Researcher: The target is a Burkholderia (S)-ureidoglycine aminohydrolase cupin domain-containing protein, and the binder is an antibody Fv.

Target sequence: MPAVLDISAITDALAPNGEPVQYRVPPAKLIAGDPLQTLTPGFTSPCGRFSTGIWESTPGRWHVAYTEAEYCEILEGTSVIADPEGNTKTVRAGDRFVIPPGFRGTWEVVERTRKIFVAYDEQPPA

Starting heavy and light chains: VH: EVQLVESGAEVKKPGSSVKVSCKASGDNFRNFILSWVRQAPGQGLEWMGGINIYDDTTNYAQKFQGRVTITADESTSTAYMELSSLRSEDTAVYYCARLVRISLPSEPLRLGLGVWGQGTTVTVSS VL: QSALTQPASVSGSLGQSVTISCTGSSSDSGDDLEVSWYQQHPGKAPNLMIYDTVRRLGVSNRFSGSKSGNTASLTISGLQAEDEADYYCSSFPSLTSGVFGGGTKLTVL

This is the structural model for those sequences.
Amino acid sequence: MPAVLDISAITDALAPNGEPVQYRVPPAKLIAGDPLQTLTPGFTSPCGRFSTGIWESTPGRWHVAYTEAEYCEILEGTSVIADPEGNTKTVRAGDRFVIPPGFRGTWEVVERTRKIFVAYDEQPPA
Amino acid sequence: EVQLVESGAEVKKPGSSVKVSCKASGDNFRNFILSWVRQAPGQGLEWMGGINIYDDTTNYAQKFQGRVTITADESTSTAYMELSSLRSEDTAVYYCARLVRISLPSEPLRLGLGVWGQGTTVTVSS
Amino acid sequence: QSALTQPASVSGSLGQSVTISCTGSSSDSGDDLEVSWYQQHPGKAPNLMIYDTVRRLGVSNRFSGSKSGNTASLTISGLQAEDEADYYCSSFPSLTSGVFGGGTKLTVL
């Protein structure tokens, strides 16, 4: 019987479809800084289309391109999301927003940022 | 902690069959996606087949098509790999392994066999 | 893509760097070749080190993955005696389909 999962208090026992990882932004996407990123996966559906988790990053700026729709809830820190035309959205603790599929731009972490994310990807790996 | 525990070593005659078990723990069994991988003495790793427990989807490597059957029993949280018409070339260590999925924001899923059983030695001799 | 080619062996001296390649046979990928990398010491099960270019938690930063076109590479810098092992790349065209490269024996001189 599946249990109802508390995403905000994920432990190793509550991250059944993955494992925590730490990583750096690939050089090809990096604009500034040397952000260290941590992903703690939550639930991922068996088909791979729906995934959840907690993500965080130290300060830096890099290029992003979203093929998925992503709901974000900022838990800590300050980040700035910009499109190629220079429009920006500054996000801070308590802010909730959606990045739609097809968005391309930059993500800048001004202060170490933690977020809950929920993603839907219509075309996961086969 | 996710763990995979395999059945004990087997000695078999040519022409017979072997059925290796893989008991999963540490997560809901329906969340497991398992691969079977073998390694003959002094040889490399060879992917044999896989099963997604959630929807009971199976696939087999072409080399083993027709000889291998992968099944699962949800009531015991155990997967099975049965290899028929055994030959001496089938002497190997047989591993079960869990596919781990990492969903990174703005990135495709990343896949890898993150949890391995200790292996089951199958010896085929006259 | 169903075949992955690795060199049979590579060697390097203590403190040096070595690169292990993994080449797919398909040229029609929409993205660069994506593989996972495994280390296997004698008598032990393989150990997943890297998903594509993302290092697994607890894996030394001396290990790095990279890719370009149909070739993925594992680079091990600052070679240590414990790095002597067999290394495999693997790809998963679907959640229930996989393939391994032939493996590369790393000898530390």

Where does the antibody sit?

Modeller: It covers target loops around Pro16 to Pro20 and Pro46, while heavy CDR-H3 reaches across strands bearing the target's Tyr23, Trp55 and Phe117 toward Glu68. Numbering runs sequentially along each chain. All structures and binding outcomes here are computed, not measured.

Researcher: What happens with heavy N28L + light L57F?

Modeller: Heavy Asn28, in CDR-H1, only grazes target Met1 and Pro2, while light Leu57, in CDR-L2, rests against target Pro20 and Gln22. The candidate scores below the starting design, which remains the baseline. Its placement is uncertain, and neither change can be blamed individually.

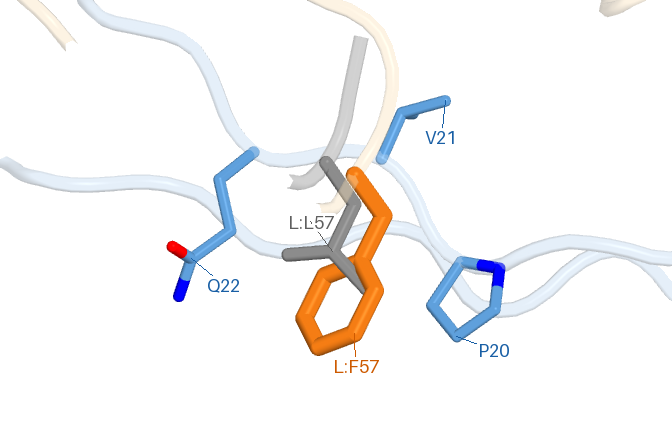
Light L57F beside target Pro20, Val21 and Gln22, with the old side chain gray, the new one orange and target residues blue. Only one of the repeated predictions is pictured each time, with dashes for its possible hydrogen bonds; the text follows the consensus of the predictions, so the two can differ.

Researcher: And heavy D55Y, in CDR-H2?

Modeller: Heavy Asp55 has no consistent contact with the target. Computed binding goes up sharply, and this becomes the baseline. The tyrosine lies against target Pro46 and Cys47, so its ring probably covers a fairly nonpolar patch that a short, charged aspartate cannot use.

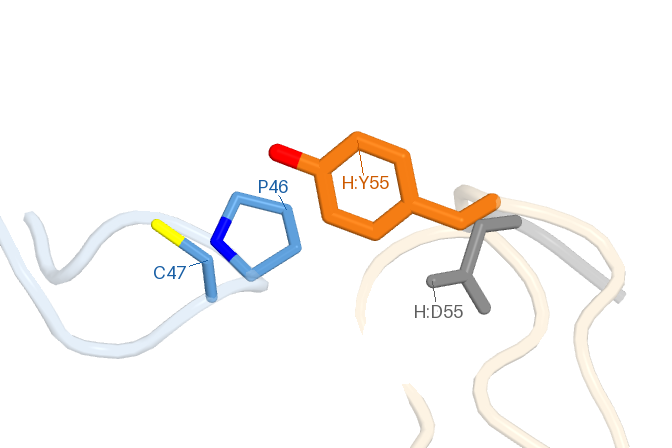
Heavy D55Y with target Pro46 and Cys47.

Researcher: How does heavy I102L + S106G fare?

Modeller: Both lie in CDR-H3. Heavy Ile102 touches target Glu19 and Val21; heavy Ser106 sits against target Val64 and Tyr66, with a backbone hydrogen bond to Glu68. The pair scores far below the baseline. Leucine contacts target Val21 and Leu39, while glycine keeps the hydrogen bond but loses the packing. That loss may contribute, though this candidate alone cannot separate the changes.

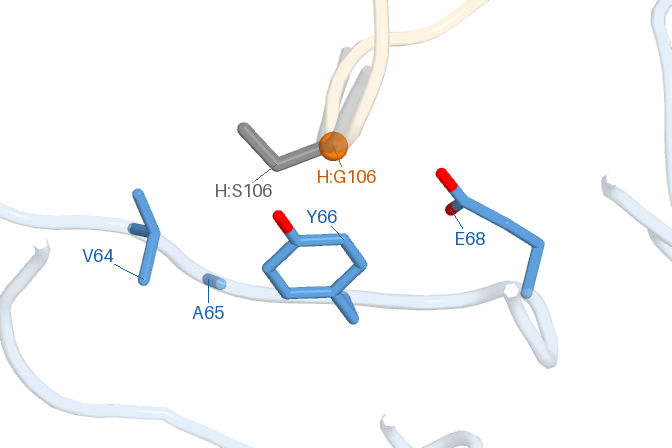
Heavy S106G with target Val64, Ala65, Tyr66 and Glu68.

Researcher: What about heavy N52D?

Modeller: Heavy Asn52, in CDR-H2, hydrogen-bonds to the backbone of target Pro46. The change is predicted to destabilize the complex greatly, and no reliable pose emerges. Proline's backbone offers only an acceptor, its carbonyl oxygen. Asparagine can donate to it and charged aspartate cannot, which is a plausible explanation.

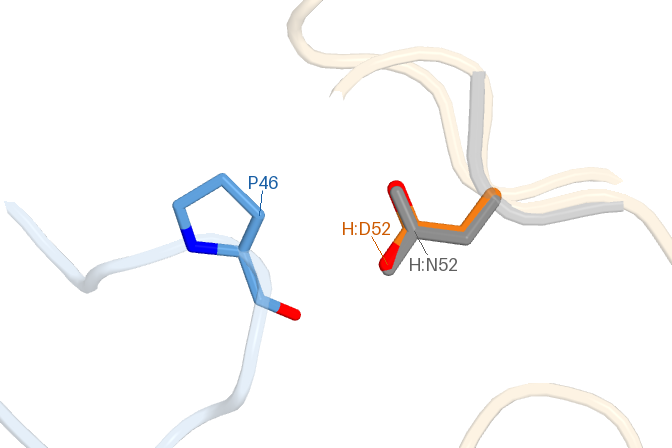
Heavy N52D laid onto the baseline's pose, next to target Pro46.

Researcher: Suppose we take heavy S106G + light Y51I?

Modeller: Heavy Ser106 meets target Val64, Tyr66 and Glu68 as before. Light Tyr51, a framework residue, both leans on target Glu19 and hydrogen-bonds to it. Computed binding goes down steeply. The antibody cannot be placed with confidence, but isoleucine lacks tyrosine's hydroxyl and reach, so losing the hold on that glutamate could be part of the cost.

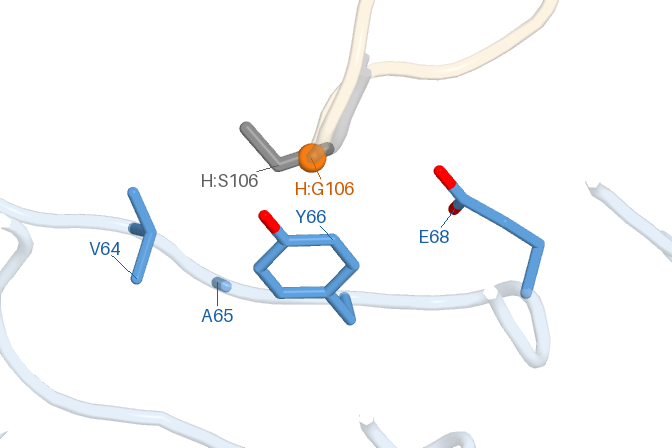
Heavy S106G near target Val64, Tyr66 and Glu68.

Researcher: What does heavy S106G do alone?

Modeller: It removes the serine side chain that meets target Val64 and Tyr66, and it is predicted to be harmful. The backbone bond to target Glu68 survives, so lost packing or a floppier loop may be responsible. Both pairs containing this change fare worse still, suggesting that heavy I102L and light Y51I each add a penalty alongside the glycine.

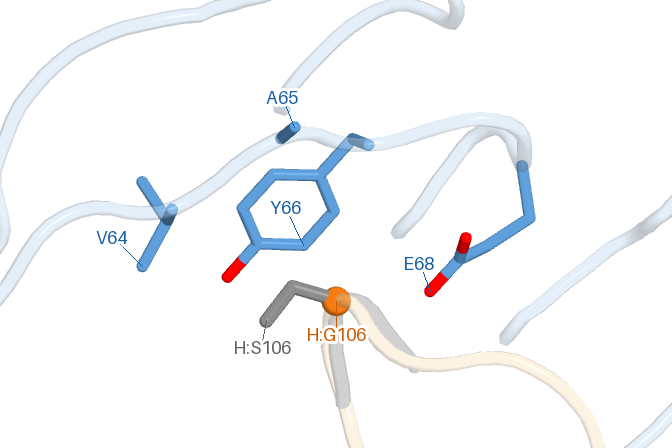
Heavy S106G and the target's Val64, Ala65, Tyr66 and Glu68.

Researcher: And arginine there, heavy S106R?

Modeller: This puts a long, positive side chain where serine meets target Val64, Tyr66 and Glu68. The candidate scores far below the baseline. Arginine forms a salt bridge with target Glu68, bonds to the backbone of Ala65 and touches Tyr66, and nearby loop residues gain contacts too. However, heavy Tyr55 leaves target Cys47, heavy Arg101 loses its bond to target Pro46, and heavy Ser103 loses its bond to target Ser51. Accommodating the bulk seems to shift the interface at a cost the new bridge does not repay.

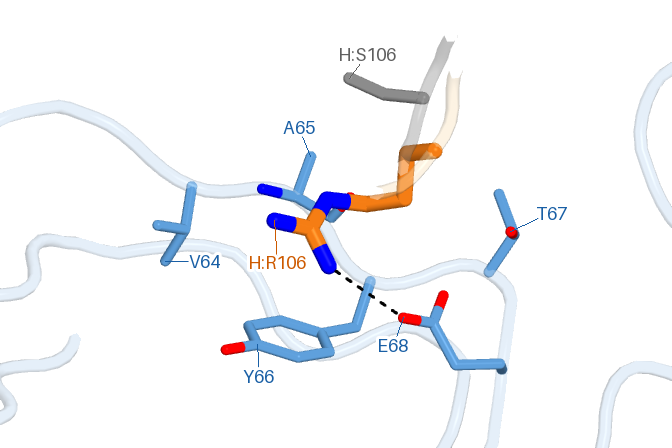
Heavy S106R, with the old binder laid onto the new pose, beside target Val64 through Glu68.

Researcher: How about heavy S106N?

Modeller: Asparagine replaces the same serine against target Val64 and Tyr66, and computed binding goes down. It preserves that packing and the backbone bond to target Glu68, even adding one to Glu70, so the contacts do not explain the drop. With smaller and larger replacements all scoring lower, serine may simply fit this loop position best.

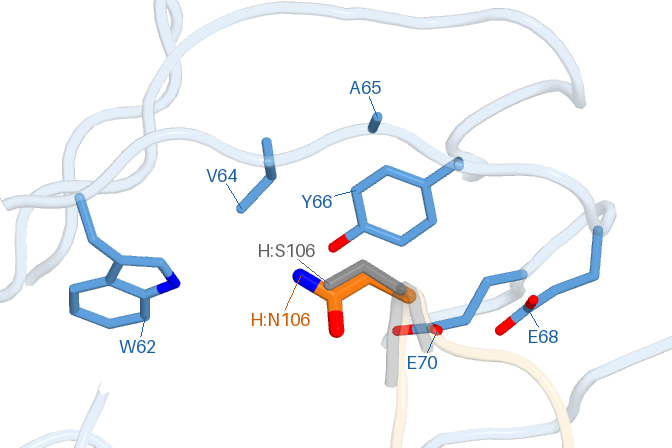
Heavy S106N among target Trp62, Val64, Tyr66, Glu68 and Glu70.

Researcher: What is predicted for heavy N52D + light Y51H?

Modeller: The original residues hydrogen-bond to target Pro46 and Glu19, respectively. Together the changes are predicted to be very harmful, leaving no trustworthy pose. Heavy N52D already carries a large penalty alone, so the histidine's own effect is unknown.

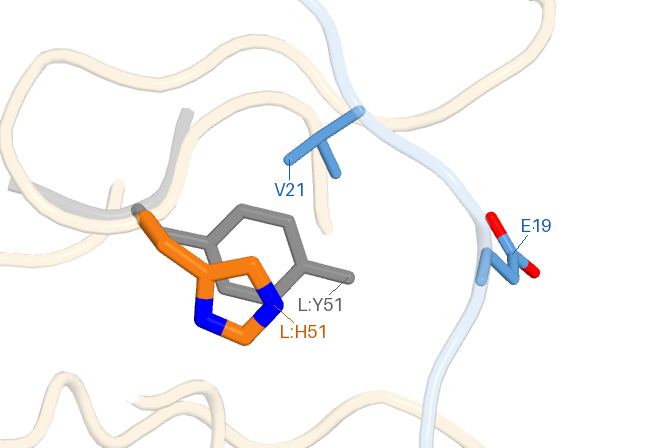
Light Y51H with target Glu19 and Val21.

Researcher: And light L95W, in CDR-L3?

Modeller: Light Leu95 rests on target Cys47. Tryptophan is predicted to destabilize the complex severely, so the baseline still carries only heavy D55Y. The new contacts are uncertain, but the large ring may crowd a spot that heavy Tyr55 also touches.

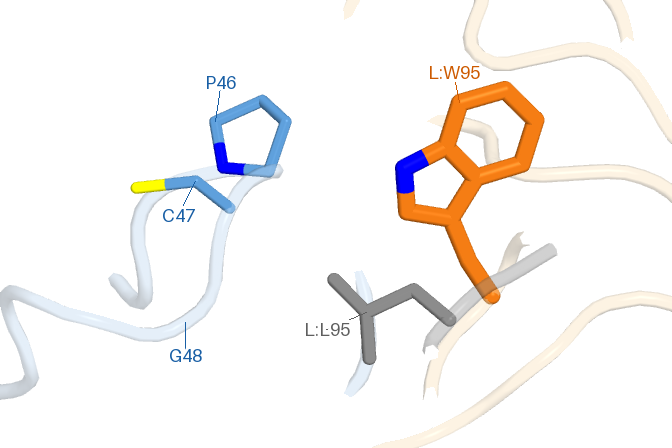
Light L95W beside target Pro46, Cys47 and Gly48.

Researcher: What does heavy V100I do?

Modeller: Heavy Val100, in CDR-H3, lies against target Gly18 and Glu19. This candidate scores above the baseline and replaces it. Isoleucine touches the same residues, while heavy Arg98 loses a hydrogen bond to target Asn17. The extra carbon may fill the space more snugly, although the contacts show no clear reason for the gain.

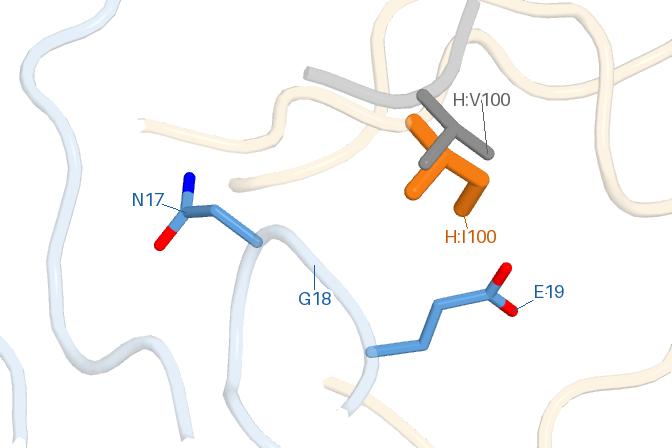
Heavy V100I with target Asn17, Gly18 and Glu19.

Researcher: Further along that loop, what about heavy S103K?

Modeller: Heavy Ser103 hydrogen-bonds to target Ser51. The change is predicted to stabilize the complex and joins the baseline. Lysine runs along target Ser51, Phe117 and Ala119 and forms a salt bridge with Glu68, so it probably supplies both nonpolar packing and a matching charge. Its neighbors adjust: heavy Ile102 trades target Glu19 for Pro41, heavy Leu109 gains target Gly48, and heavy Ile100 leaves target Gly18 and Glu19.

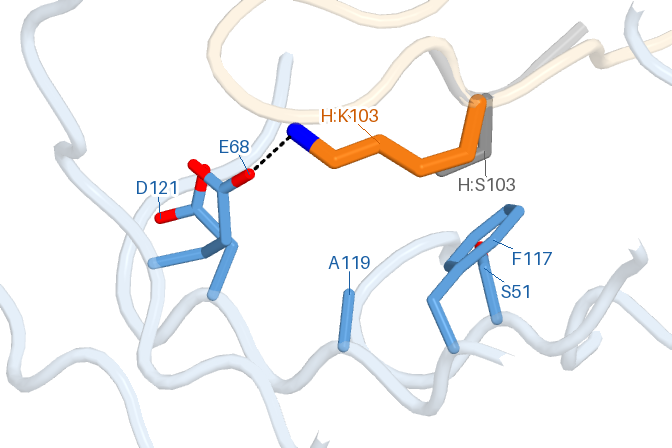
Heavy S103K among target Ser51, Glu68, Phe117, Ala119 and Asp121.

Researcher: How does light R56H compare?

Modeller: In this baseline, light Arg56 of CDR-L2 just brushes target Pro16. Computed binding is essentially unchanged, and arginine stays. Histidine settles against that proline, but heavy Leu104 loses target Leu39 and light Val54 loses target Val21, so gains and losses may cancel.

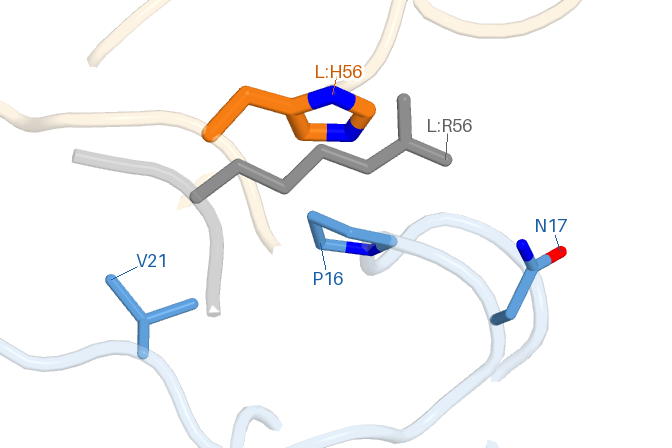
Light R56H near target Pro16, Asn17 and Val21.

Researcher: And heavy L104I?

Modeller: Heavy Leu104, in CDR-H3, contacts target Tyr23 and Leu39. The change is predicted to be harmless but brings no advantage, so it is not kept. Isoleucine retains only target Tyr23, suggesting that the Leu39 contact is dispensable here.

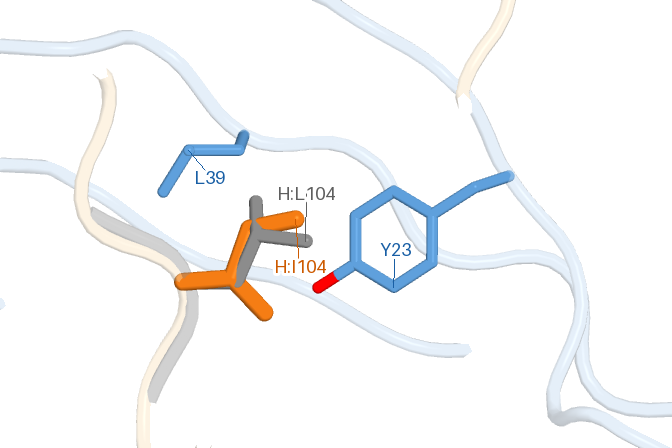
Heavy L104I with target Tyr23 and Leu39.

Researcher: What happens with heavy Y54F + R101I?

Modeller: Heavy Tyr54, in CDR-H2, sits on target Pro46. Heavy Arg101, in CDR-H3, touches target Thr44 and hydrogen-bonds to the backbone of Ser45. The pair is predicted to be helpful and becomes the baseline. Phenylalanine keeps the proline contact, while isoleucine lies against target Asn17 and Thr44, with a backbone-to-backbone bond to Asn17. Heavy Asn31 gains target Pro16 and heavy Ile100 gains target Asn17 and Gly18, though heavy Ile102 loses target Pro41. A closer fit along the target's Asn17 loop may explain the gain, but neither change can take sole credit.

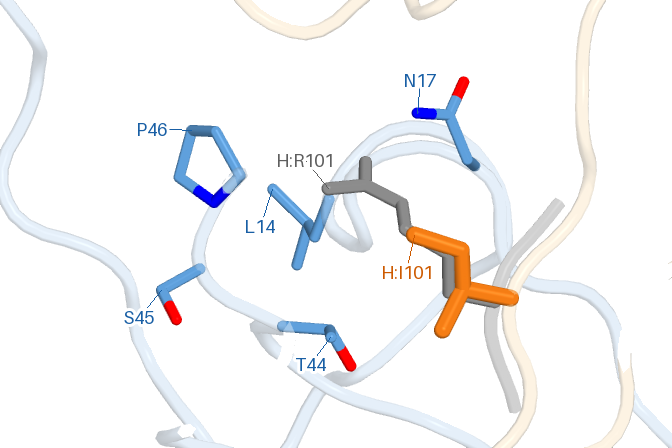
Heavy R101I among target Leu14, Asn17, Thr44, Ser45 and Pro46.

Researcher: Which candidate ranks highest overall?

Modeller: The one carrying heavy Y54F + D55Y + V100I + R101I + S103K, with the light chain unchanged. It scores far above the start, and its interface is predicted with confidence.

Its sequences: VH: EVQLVESGAEVKKPGSSVKVSCKASGDNFRNFILSWVRQAPGQGLEWMGGINIFYDTTNYAQKFQGRVTITADESTSTAYMELSSLRSEDTAVYYCARLIIIKLPSEPLRLGLGVWGQGTTVTVSS VL: QSALTQPASVSGSLGQSVTISCTGSSSDSGDDLEVSWYQQHPGKAPNLMIYDTVRRLGVSNRFSGSKSGNTASLTISGLQAEDEADYYCSSFPSLTSGVFGGGTKLTVL

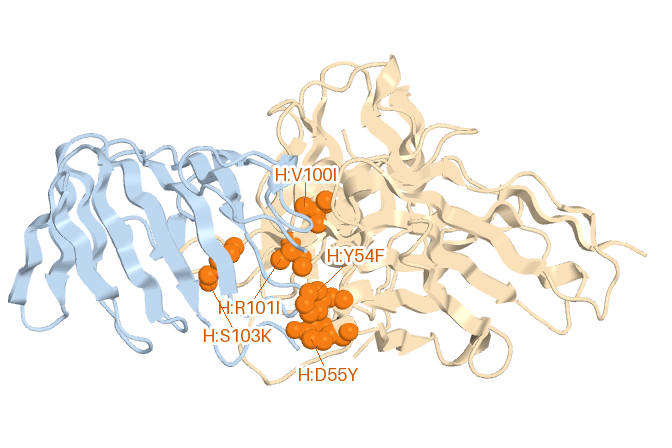
The whole final complex, with the target pale blue, the binder pale orange and side chains that differ from the start as orange spheres.

Researcher: So what does this target want from a binder?

Modeller: Around target Pro46 and Cys47, the predictions favor aromatic rings at heavy 54 and 55, a hydrogen-bond donor in heavy Asn52, and leucine at light 95. Along target Asn17 to Glu19, they favor branched, nonpolar isoleucines at heavy 100 and 101, though the latter is supported only together with heavy Phe54. Near target Glu68, they favor a long, positive lysine at heavy 103 and a small serine at heavy 106.

Heavy 104 accepts leucine or isoleucine against target Tyr23. The modelled interface also retains light Tyr51 on target Glu19, heavy Pro105 on target Trp55 and Phe117, and heavy Glu107 paired with target Lys29, although no candidate varies those last two positions.

The predictions disfavor aspartate at heavy 52, tryptophan at light 95, and glycine, asparagine or arginine at heavy 106. Judging only from paired changes, they also argue against leucine at heavy 102 and isoleucine at light 51.